# Antibody Fv design against a K Homology domain-containing protein

The target is a K Homology domain-containing protein from Euteleostomi: MILTLLCFFSFVSAGLDASAQTTSHELTIPNDLIGCIIGRQGAKINEIRQMSGAQIKIANPVEGSTDRQVTITGSAASISLAQYLINVRLSSETGGMGSS

The starting Fv, numbered sequentially along each chain: VH: EVQLQESGPSLVKPSQTLSLTCSVTGDIEEYDYWSWIRKFPGNKLEYMGYIVVSGVTYYHPSLKSRISITRDTSKNQYYLQLNSVTTEDTATYYCASDLLSVWGAGTTVTVSS VL: DIVLTQSPATLSVTPGDSVSLSCRASQSVDSRLHWYQQKSHESPRLLIKYASTLESGIPSRFSGSGSGTDFTLSINSVETEDFGMYFCQQSKEAPKTFGGGTKLEIK

Here is the predicted structure of the unmutated complex.
């Protein structure tokens, strides 16, 4: 009885995750541009989170690195929209998707 | 917009510690990295290192044994400490934001006996 | 460390001339090369970021080009306010490094 319920709960949780088809996508953003993605008081990154529905994590700085890792998690649609909105910000600063 | 202002002594004796303060006002939260740069007589620029708001630091390898960059987030101040100075440390010292897009006015420090 | 070599060291011109300043990197910096102007008694001012992107507020007579190891800052029709020092700076690898500078002076 209890074992069957635990198995069912586990399958339901796994099925829901698989049904949502959440994945992660990593971006590498130059350290000197990360501020324009975050915006004043986080306003820009929060806008991107809200518009896309994606979870966006900006990794802690790594000593000696010139880049910052950004992880976008969500559905394929959410990831694509978040990446597009980030790329729009980067394009305005670099004249395109640039070298980094 | 942000404004940066360096402050500290203009004259330091050899073997002493040079201590400078960068005071930041304005929209500080738009910037994550805060850098120190110096310009030697003869117009040579040297990037000294940075501190991130989180406290992570980076130092130029040639200075690593005697440099310290720290911060006080409650005062929006960033500090440079350079130990055991010689006359070769005579320079104008600047603080700057992220891409070095906003610079302070600079403070000239002479190391002389 | 990535060495940036600027040439010429000094460039003497008459207002109205068009000029080009060179910056060469000892290894590829992709497009992570930036240009600064410093006039006497002033702080450096960012002109061009990422090789070719004009910083907000900078006159359109300034432009940048190049990628990899060879970069050029161009000034179309030099004005009297343009005289001073010009520095390139790379942000591809730590430590960030500057070029030795080009002095733009009146002929």
């Amino acid at each position: 009885m209890i074992l069957t319920l635990l198995c069912f709960f586990s399958f339901v949780s796994a099925g829901l995750d698989a049904s949502a088809q959440t994945t992660s996508h990593e971006l590498t953003i130059p350290n000197d541009l990360i501020g324009c993605i975050i915006g004043r008081q986080g306003a820009k990154i929060n806008e991107i989170r809200q518009m896309s529905g994606a979870q966006i994590k900006i990794a802690n700085p790594v000593e000696g690195s010139t880049d910052r890792q950004v992880t976008i998690t969500g559905s394929a649609a959410s990831i694509s929209l978040a990446q597009y909105l980030i790329n729009v910000r980067l394009s305005s600063e670099t004249g395109g998707m640039g070298s980094s | 917009e942000v404004q940066l202002q360096e402050s500290g002594p203009s004259l330091v004796k050899p073997s002493q510690t040079l201590s400078l303060t960068c005071s930041v006002t304005g929209d500080i939260e738009e910037y994550d990295y805060w850098s120190w740069i110096r310009k030697f007589p003869g117009n040579k620029l040297e990037y000294m290192g940075y501190i991130v708001v989180s406290g992570v630091t980076y130092y130029h390898p040639s200075l690593k044994s005697r440099i310290s960059i720290t911060r006080d987030t409650s005062k929006n101040q960033y500090y440079l400490q350079l130990n055991s100075v010689t006359t070769e440390d005579t320079a104008t010292y600047y603080c700057a934001s992220d891409l070095l897009s906003v610079w302070g006015a600079g403070t000239t420090v002479t190391v002389s006996s | 460390d990535i060495v940036l070599t600027q040439s010429p060291a000094t460039l003497s011109v008459t207002p109205g001339d068009s000029v080009s300043l060179s910056c060469r990197a000892s290894q590829s910096v992709d497009s992570r090369l930036h240009w600064y102007q410093q006039k006497s008694h002033e702080s450096p001012r960012l002109l061009i970021k990422y090789a070719s992107t004009l910083e907000s507020g900078i006159p359109s007579r300034f432009s940048g080009s190049g990628s990899g190891t060879d970069f050029t800052l161009s000034i179309n029709s030099v004005e009297t306010e343009d005289f001073g020092m010009y520095f390139c700076q790379q942000s591809k690898e730590a430590p960030k490094t500057f070029g030795g500078g080009t002095k733009l002076e009146i002929k």

The structures and binding effects described here may be plausible, but they are computed rather than measured.

Mutant 1. Heavy-chain Val52Tyr (CDR-H2) and Leu99Ser (CDR-H3) replace residues that pack on target Pro61 and Asp32, respectively. Assuming the binder acquires both, the complex is predicted to be more stable, and this becomes the baseline. Tyr52 keeps the proline contact and adds a hydrogen bond to target Asn31, while Ser99 only grazes Asp32. The added bond may help, as may moving a hydrophobic group off a charged one, but neither edit is tested alone.

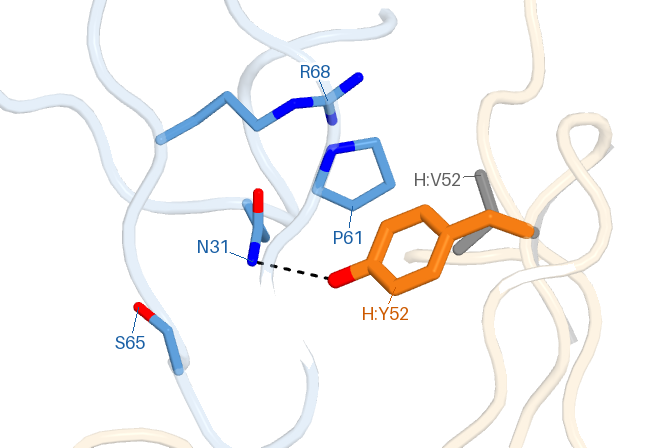
Heavy-chain Val52Tyr with target Asn31, Pro61, Ser65 and Arg68; close-ups show the old side chain in gray, the new in orange and the target in blue. Each close-up shows one of several predicted models, with close polar atoms joined by dashes; the description keeps to bonds found in a majority of the models.

Mutant 2. Heavy-chain Val56Ile enlarges a CDR-H2 residue resting on target Pro61. Under this edit, predicted affinity holds about steady, and the baseline stays. Isoleucine makes the same contact, so its extra carbon apparently finds little to do.

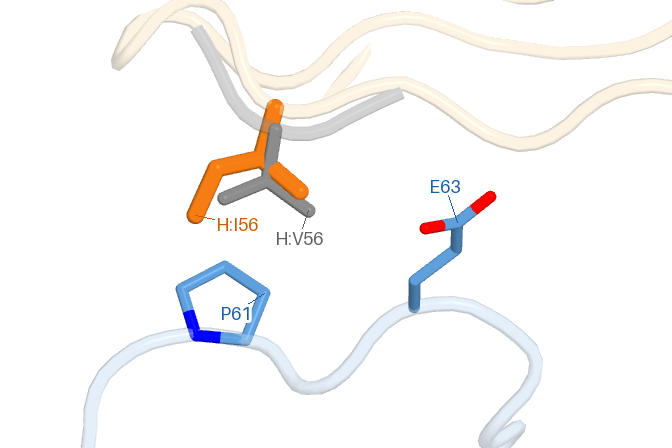
Heavy-chain Val56Ile with target Pro61 and Glu63.

Mutant 3. Heavy-chain Ser54Asn and Tyr58Arg come with light-chain Ser31Leu. Tyr58 lies against target Gly64, while the serines only brush target Pro61 and Met97, respectively. The edits make predicted binding much weaker and are dropped. The model cannot place the binder reliably, so contacts offer no explanation, though losing a flat ring against glycine is one possibility.

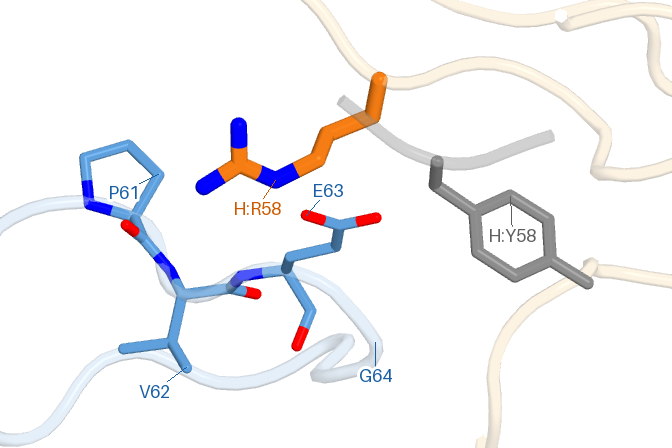
Heavy-chain Tyr58Arg with target Pro61, Val62, Glu63 and Gly64.

Mutant 4. Light-chain Tyr50Phe removes the hydroxyl from a CDR-L2 residue that hydrogen-bonds to target Asp32 and packs on Leu33 and Thr94. With it, the complex is expected to be less stable, so Tyr50 stays. Phenylalanine keeps the packing but loses the bond to the carboxylate, the likely cost despite a new bond from light-chain Arg32 to target Thr66.

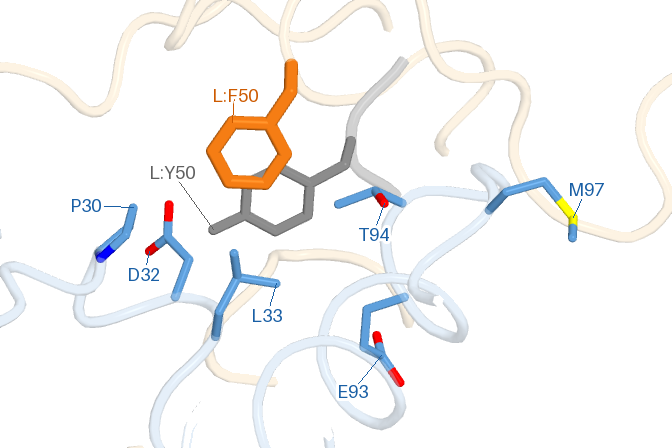
Light-chain Tyr50Phe with target Pro30, Asp32, Leu33, Glu93, Thr94 and Met97.

Mutant 5. Heavy-chain Glu29Asp shortens a CDR-H1 acid that touches and hydrogen-bonds to target Gln41. Under this edit, computed affinity goes up, giving a new baseline. Asp29 packs on both target Arg40 and Gln41, and heavy-chain Asp32 gains contact with target Ile34, although light-chain Thr53 stops packing on target Thr94. The shorter acid may seat the loop more snugly beside the positive arginine.

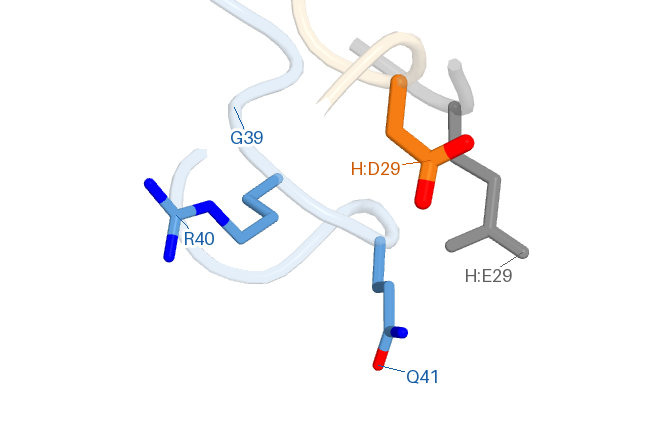
Heavy-chain Glu29Asp with target Gly39, Arg40 and Gln41.

Mutant 6. Heavy-chain Tyr33Phe comes with light-chain Ala51Thr and Lys96Arg. Tyr33 packs on target Asn31 and Asp32, both it and Lys96 hydrogen-bond to Asn31, and Ala51 has no steady contact. Together the edits make modelled binding stronger, and all enter the baseline. Phe33 keeps the packing without the bond, Arg96 bonds to Asn31, and Thr51 stays clear of the target. Light-chain Tyr50 gains target Pro30, and Thr53 packs on target Thr94 and bonds to its backbone. A closer CDR-L2 fit may contribute, but this mutant cannot assign credit.

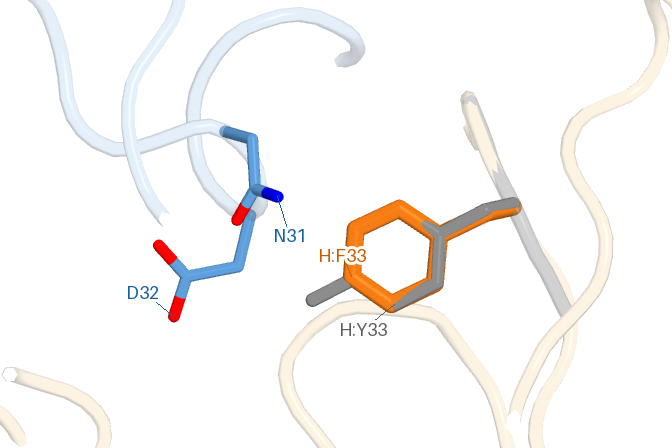
Heavy-chain Tyr33Phe with target Asn31 and Asp32.

Mutant 7. Heavy-chain Ile28Thr and Glu30Asp alter CDR-H1, where Ile28 has no lasting target contact and Glu30 lies on target Gly39 and Arg40. Given both, the complex is predicted to be less stable, and the baseline stands. Thr28 remains out of contact, while Asp30 moves to a backbone hydrogen bond with target Cys36 and a salt bridge with Lys44. Heavy-chain Asp27 loses its salt bridge to target Arg40, and Asp29 its packing on Gln41, which probably outweighs the gains.

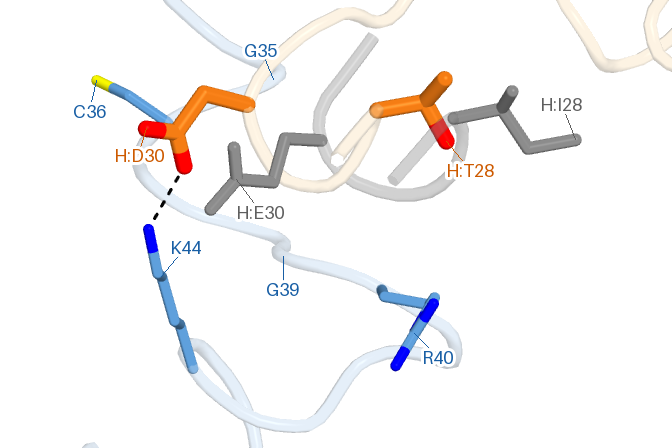
Heavy-chain Glu30Asp and Ile28Thr with target Gly35, Cys36, Gly39, Arg40 and Lys44.

Mutant 8. Heavy-chain Glu30Asp, Val56Ile and Asp98Asn change residues that touch target Gly39 and Arg40, Pro61, and Asp32, respectively. Under these edits, predicted affinity goes down sharply, and none is kept. Ile56 and Asn98 retain their partners, but Asp30 only skims the target, and heavy-chain Asp27 and Asp29 lose packing on target Arg40 and Gln41. A looser CDR-H1 is a likely factor, though the lost charge at position 98 could also matter.

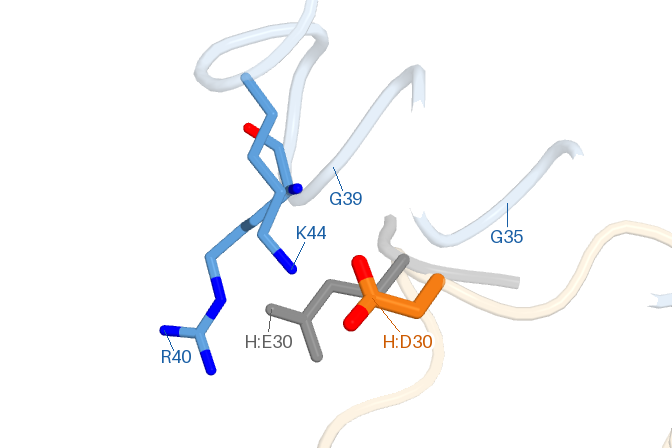
Heavy-chain Glu30Asp with target Gly35, Gly39, Arg40 and Lys44.

Mutant 9. Heavy-chain Glu30Asp alone shortens the residue lying across target Gly39 and Arg40. It makes computed binding weaker, so Glu30 stays. Asp30 has only glancing contacts, and heavy-chain Asp29 again loses its packing on target Gln41. With charge unchanged, glutamate's extra reach seems to be what holds this stretch in place.

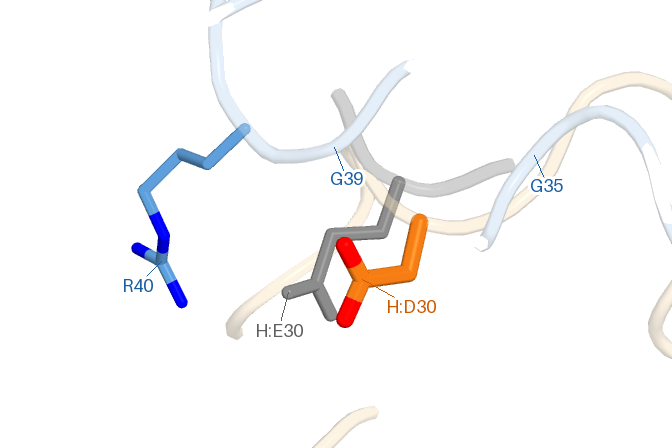
Heavy-chain Glu30Asp with target Gly35, Gly39 and Arg40.

Mutant 10. Heavy-chain Glu30Asp, at target Gly39 and Arg40, is paired with Ser54Met, at the fringe of target Pro61. Assuming the binder acquires both, the modelled complex is less stable, and the pair is dropped. Met54 packs on Pro61, Asp30 makes a backbone bond to target Cys36, and heavy-chain Tyr50 bonds to target Asn31. These additions apparently fail to repay the lost packing at target Gly39, Arg40 and Gln41.

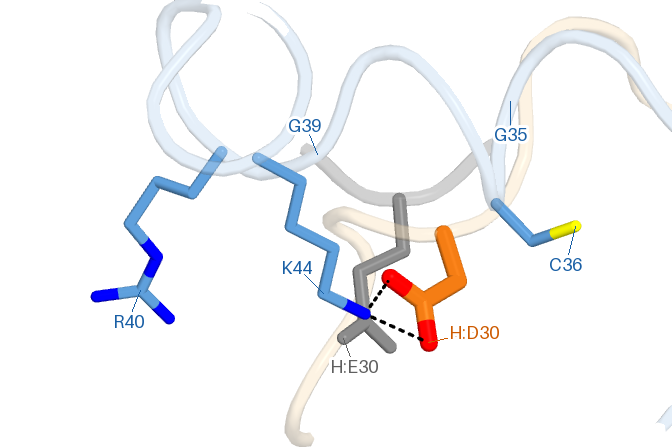
Heavy-chain Glu30Asp with target Gly35, Cys36, Gly39, Arg40 and Lys44.

Mutant 11. Heavy-chain Ser54Met, beside target Pro61, joins light-chain Tyr50His and Thr53Ile. Tyr50 covers target Pro30, Leu33, Thr94 and Met97 and bonds to Asp32. Thr53 packs on target Glu93 and Thr94 and bonds to the backbone of Thr94 and Gly95. Under these edits, expected affinity falls steeply, leaving the baseline unchanged. Met54 packs on Pro61, but His50 and Ile53 keep only Thr94. The smaller ring and the missing hydroxyls probably undo the CDR-L2 grip.

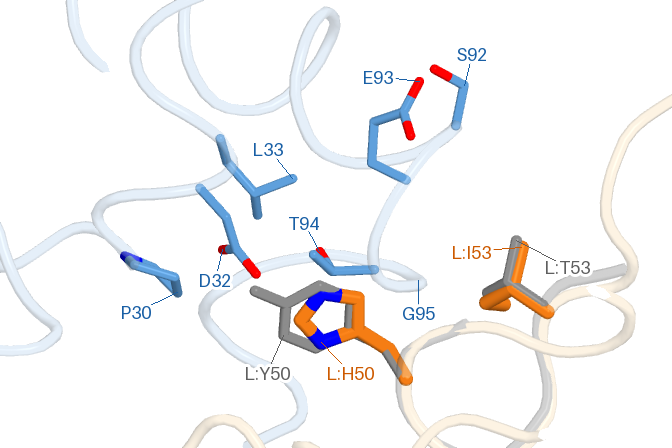
Light-chain Tyr50His and Thr53Ile with target Pro30, Asp32, Leu33, Ser92, Glu93, Thr94 and Gly95.

Mutant 12. Heavy-chain Phe33Lys and Tyr58Leu replace the rings lying on target Asn31 and Asp32 and on Gly64, respectively. They make predicted binding far weaker and are discarded. No dependable binding arrangement emerges. Both sites may prefer flat aromatic surfaces, but the edits cannot be separated.

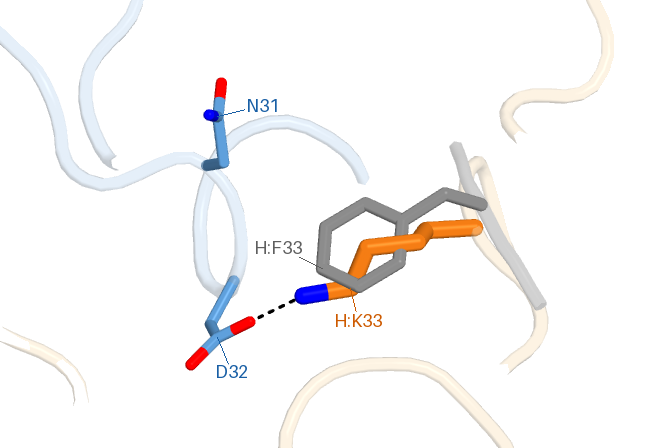
Heavy-chain Phe33Lys with target Asn31 and Asp32.

Mutant 13. Heavy-chain Asp27Glu lengthens the acid salt-bridged to target Arg40, while Ser54Tyr and Thr57Asp change residues that graze target Pro61 and Glu63. With all three, the complex is predicted to be much less stable, and the baseline holds. The binder's position becomes uncertain, so the cause is unclear. Repulsion between Asp57 and target Glu63 is one candidate.

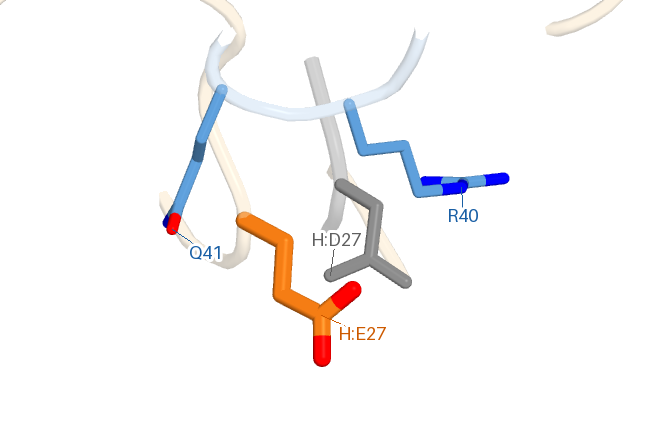
Heavy-chain Asp27Glu with target Arg40 and Gln41.

Mutant 14. Heavy-chain Asp29Glu, Tyr52Ile and Ser99Met revisit earlier sites. Asp29 packs on target Arg40 and Gln41 and bonds to the Gln41 backbone, Tyr52 engages target Asn31 and Pro61, and Ser99 brushes target Asp32. Under these edits, computed affinity drops a long way, and they are set aside. There is no trustworthy structure to interpret, but the edits roughly reverse the chemistry of mutants 1 and 5.

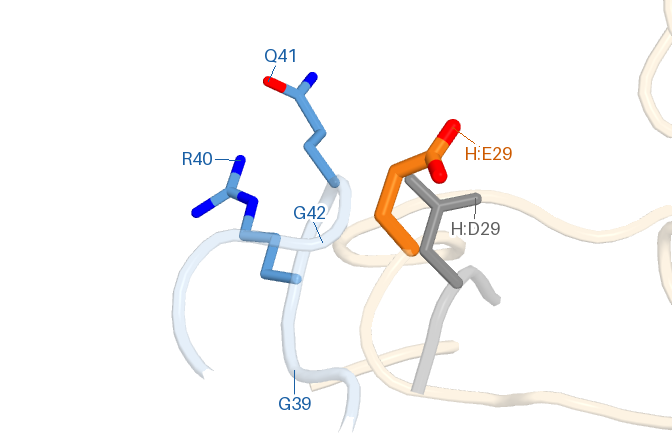
Heavy-chain Asp29Glu with target Gly39, Arg40, Gln41 and Gly42.

Mutant 15. Heavy-chain Phe33Tyr restores the hydroxyl on the ring against target Asn31 and Asp32. This makes modelled binding much weaker, so Phe33 stays. Tyr33 packs only on Asn31 without regaining its hydrogen bond, and light-chain Arg96 loses its own bond to that residue. Tyrosine bonded there when light-chain position 96 was lysine, so the hydroxyl may interfere specifically with the bulkier arginine.

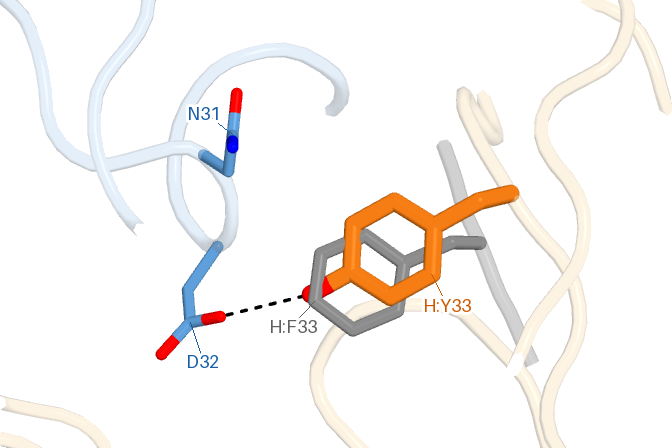
Heavy-chain Phe33Tyr with target Asn31 and Asp32.

Mutant 16. Heavy-chain Ser54Gly trims a residue skirting target Pro61, and light-chain Arg96Glu reverses the charge of the CDR-L3 residue bonded to target Asn31. Given both, the complex is expected to be far less stable, and neither is kept. Gly54 loses contact and Glu96 merely grazes target Thr66. Heavy-chain Asp98 also leaves target Asp32, and light-chain Tyr50 leaves target Pro30. Swapping a hydrogen-bond donor for an acid near target Asp32 is the likelier cause, though it is not isolated.

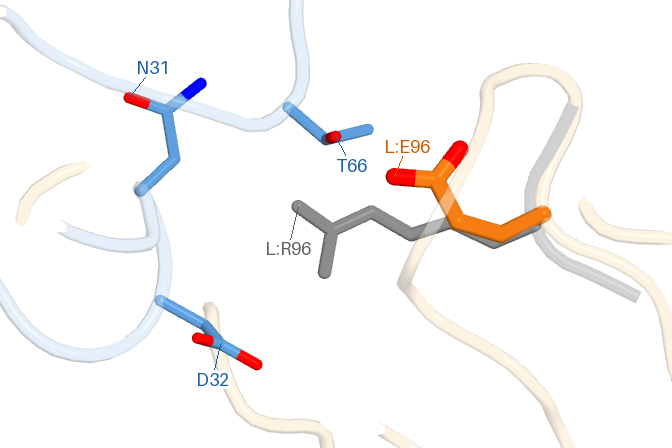
Light-chain Arg96Glu with target Asn31, Asp32 and Thr66.

The best design is mutant 6, predicted to bind far better than the start. It carries heavy-chain Glu29Asp, Tyr33Phe, Val52Tyr and Leu99Ser, with light-chain Ala51Thr and Lys96Arg.

Its sequence: VH: EVQLQESGPSLVKPSQTLSLTCSVTGDIDEYDFWSWIRKFPGNKLEYMGYIYVSGVTYYHPSLKSRISITRDTSKNQYYLQLNSVTTEDTATYYCASDSLSVWGAGTTVTVSS VL: DIVLTQSPATLSVTPGDSVSLSCRASQSVDSRLHWYQQKSHESPRLLIKYTSTLESGIPSRFSGSGSGTDFTLSINSVETEDFGMYFCQQSKEAPRTFGGGTKLEIK

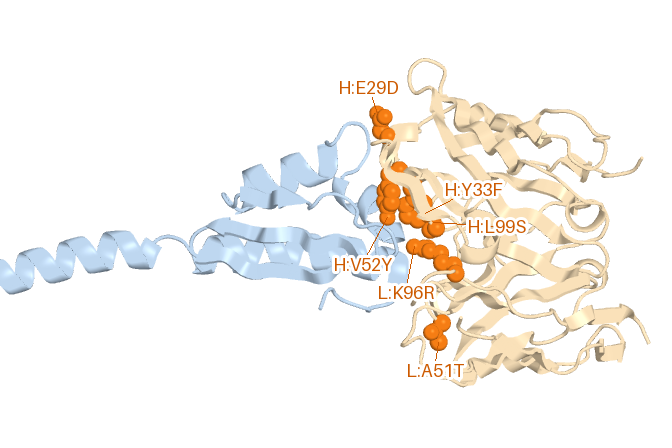
The final complex, with the target in pale blue, the binder in pale orange and side chains that differ from the start as orange spheres.

The predictions favor an acidic CDR-H1 with side chains of particular lengths: heavy-chain Asp27, Asp29 and Glu30 along target Gly39 to Gln41, and Asp32 paired with target Arg68. At target Asn31 they favor hydrogen-bond donors from heavy-chain Tyr52 and light-chain Arg96, next to the hydroxyl-free ring of heavy-chain Phe33. Light-chain Tyr50 appears to need its hydroxyl for target Asp32, while Thr53 supplies one to the backbone of target Thr94 and Gly95.

Heavy-chain Tyr58 covers target Gly64, and either valine or isoleucine at heavy-chain 56 suits target Pro61. Salt bridges from heavy-chain Lys64 and light-chain Arg32 and Lys49 reach target Glu63, Asp67 and Glu93, respectively, but are never varied.

The predictions argue most directly against shortening heavy-chain Glu30, removing the light-chain Tyr50 hydroxyl, and placing tyrosine at heavy-chain 33 alongside light-chain Arg96. Less certainly, they discourage an acid at light-chain 96 and the loss of aromatic rings at heavy-chain 33, 52 and 58.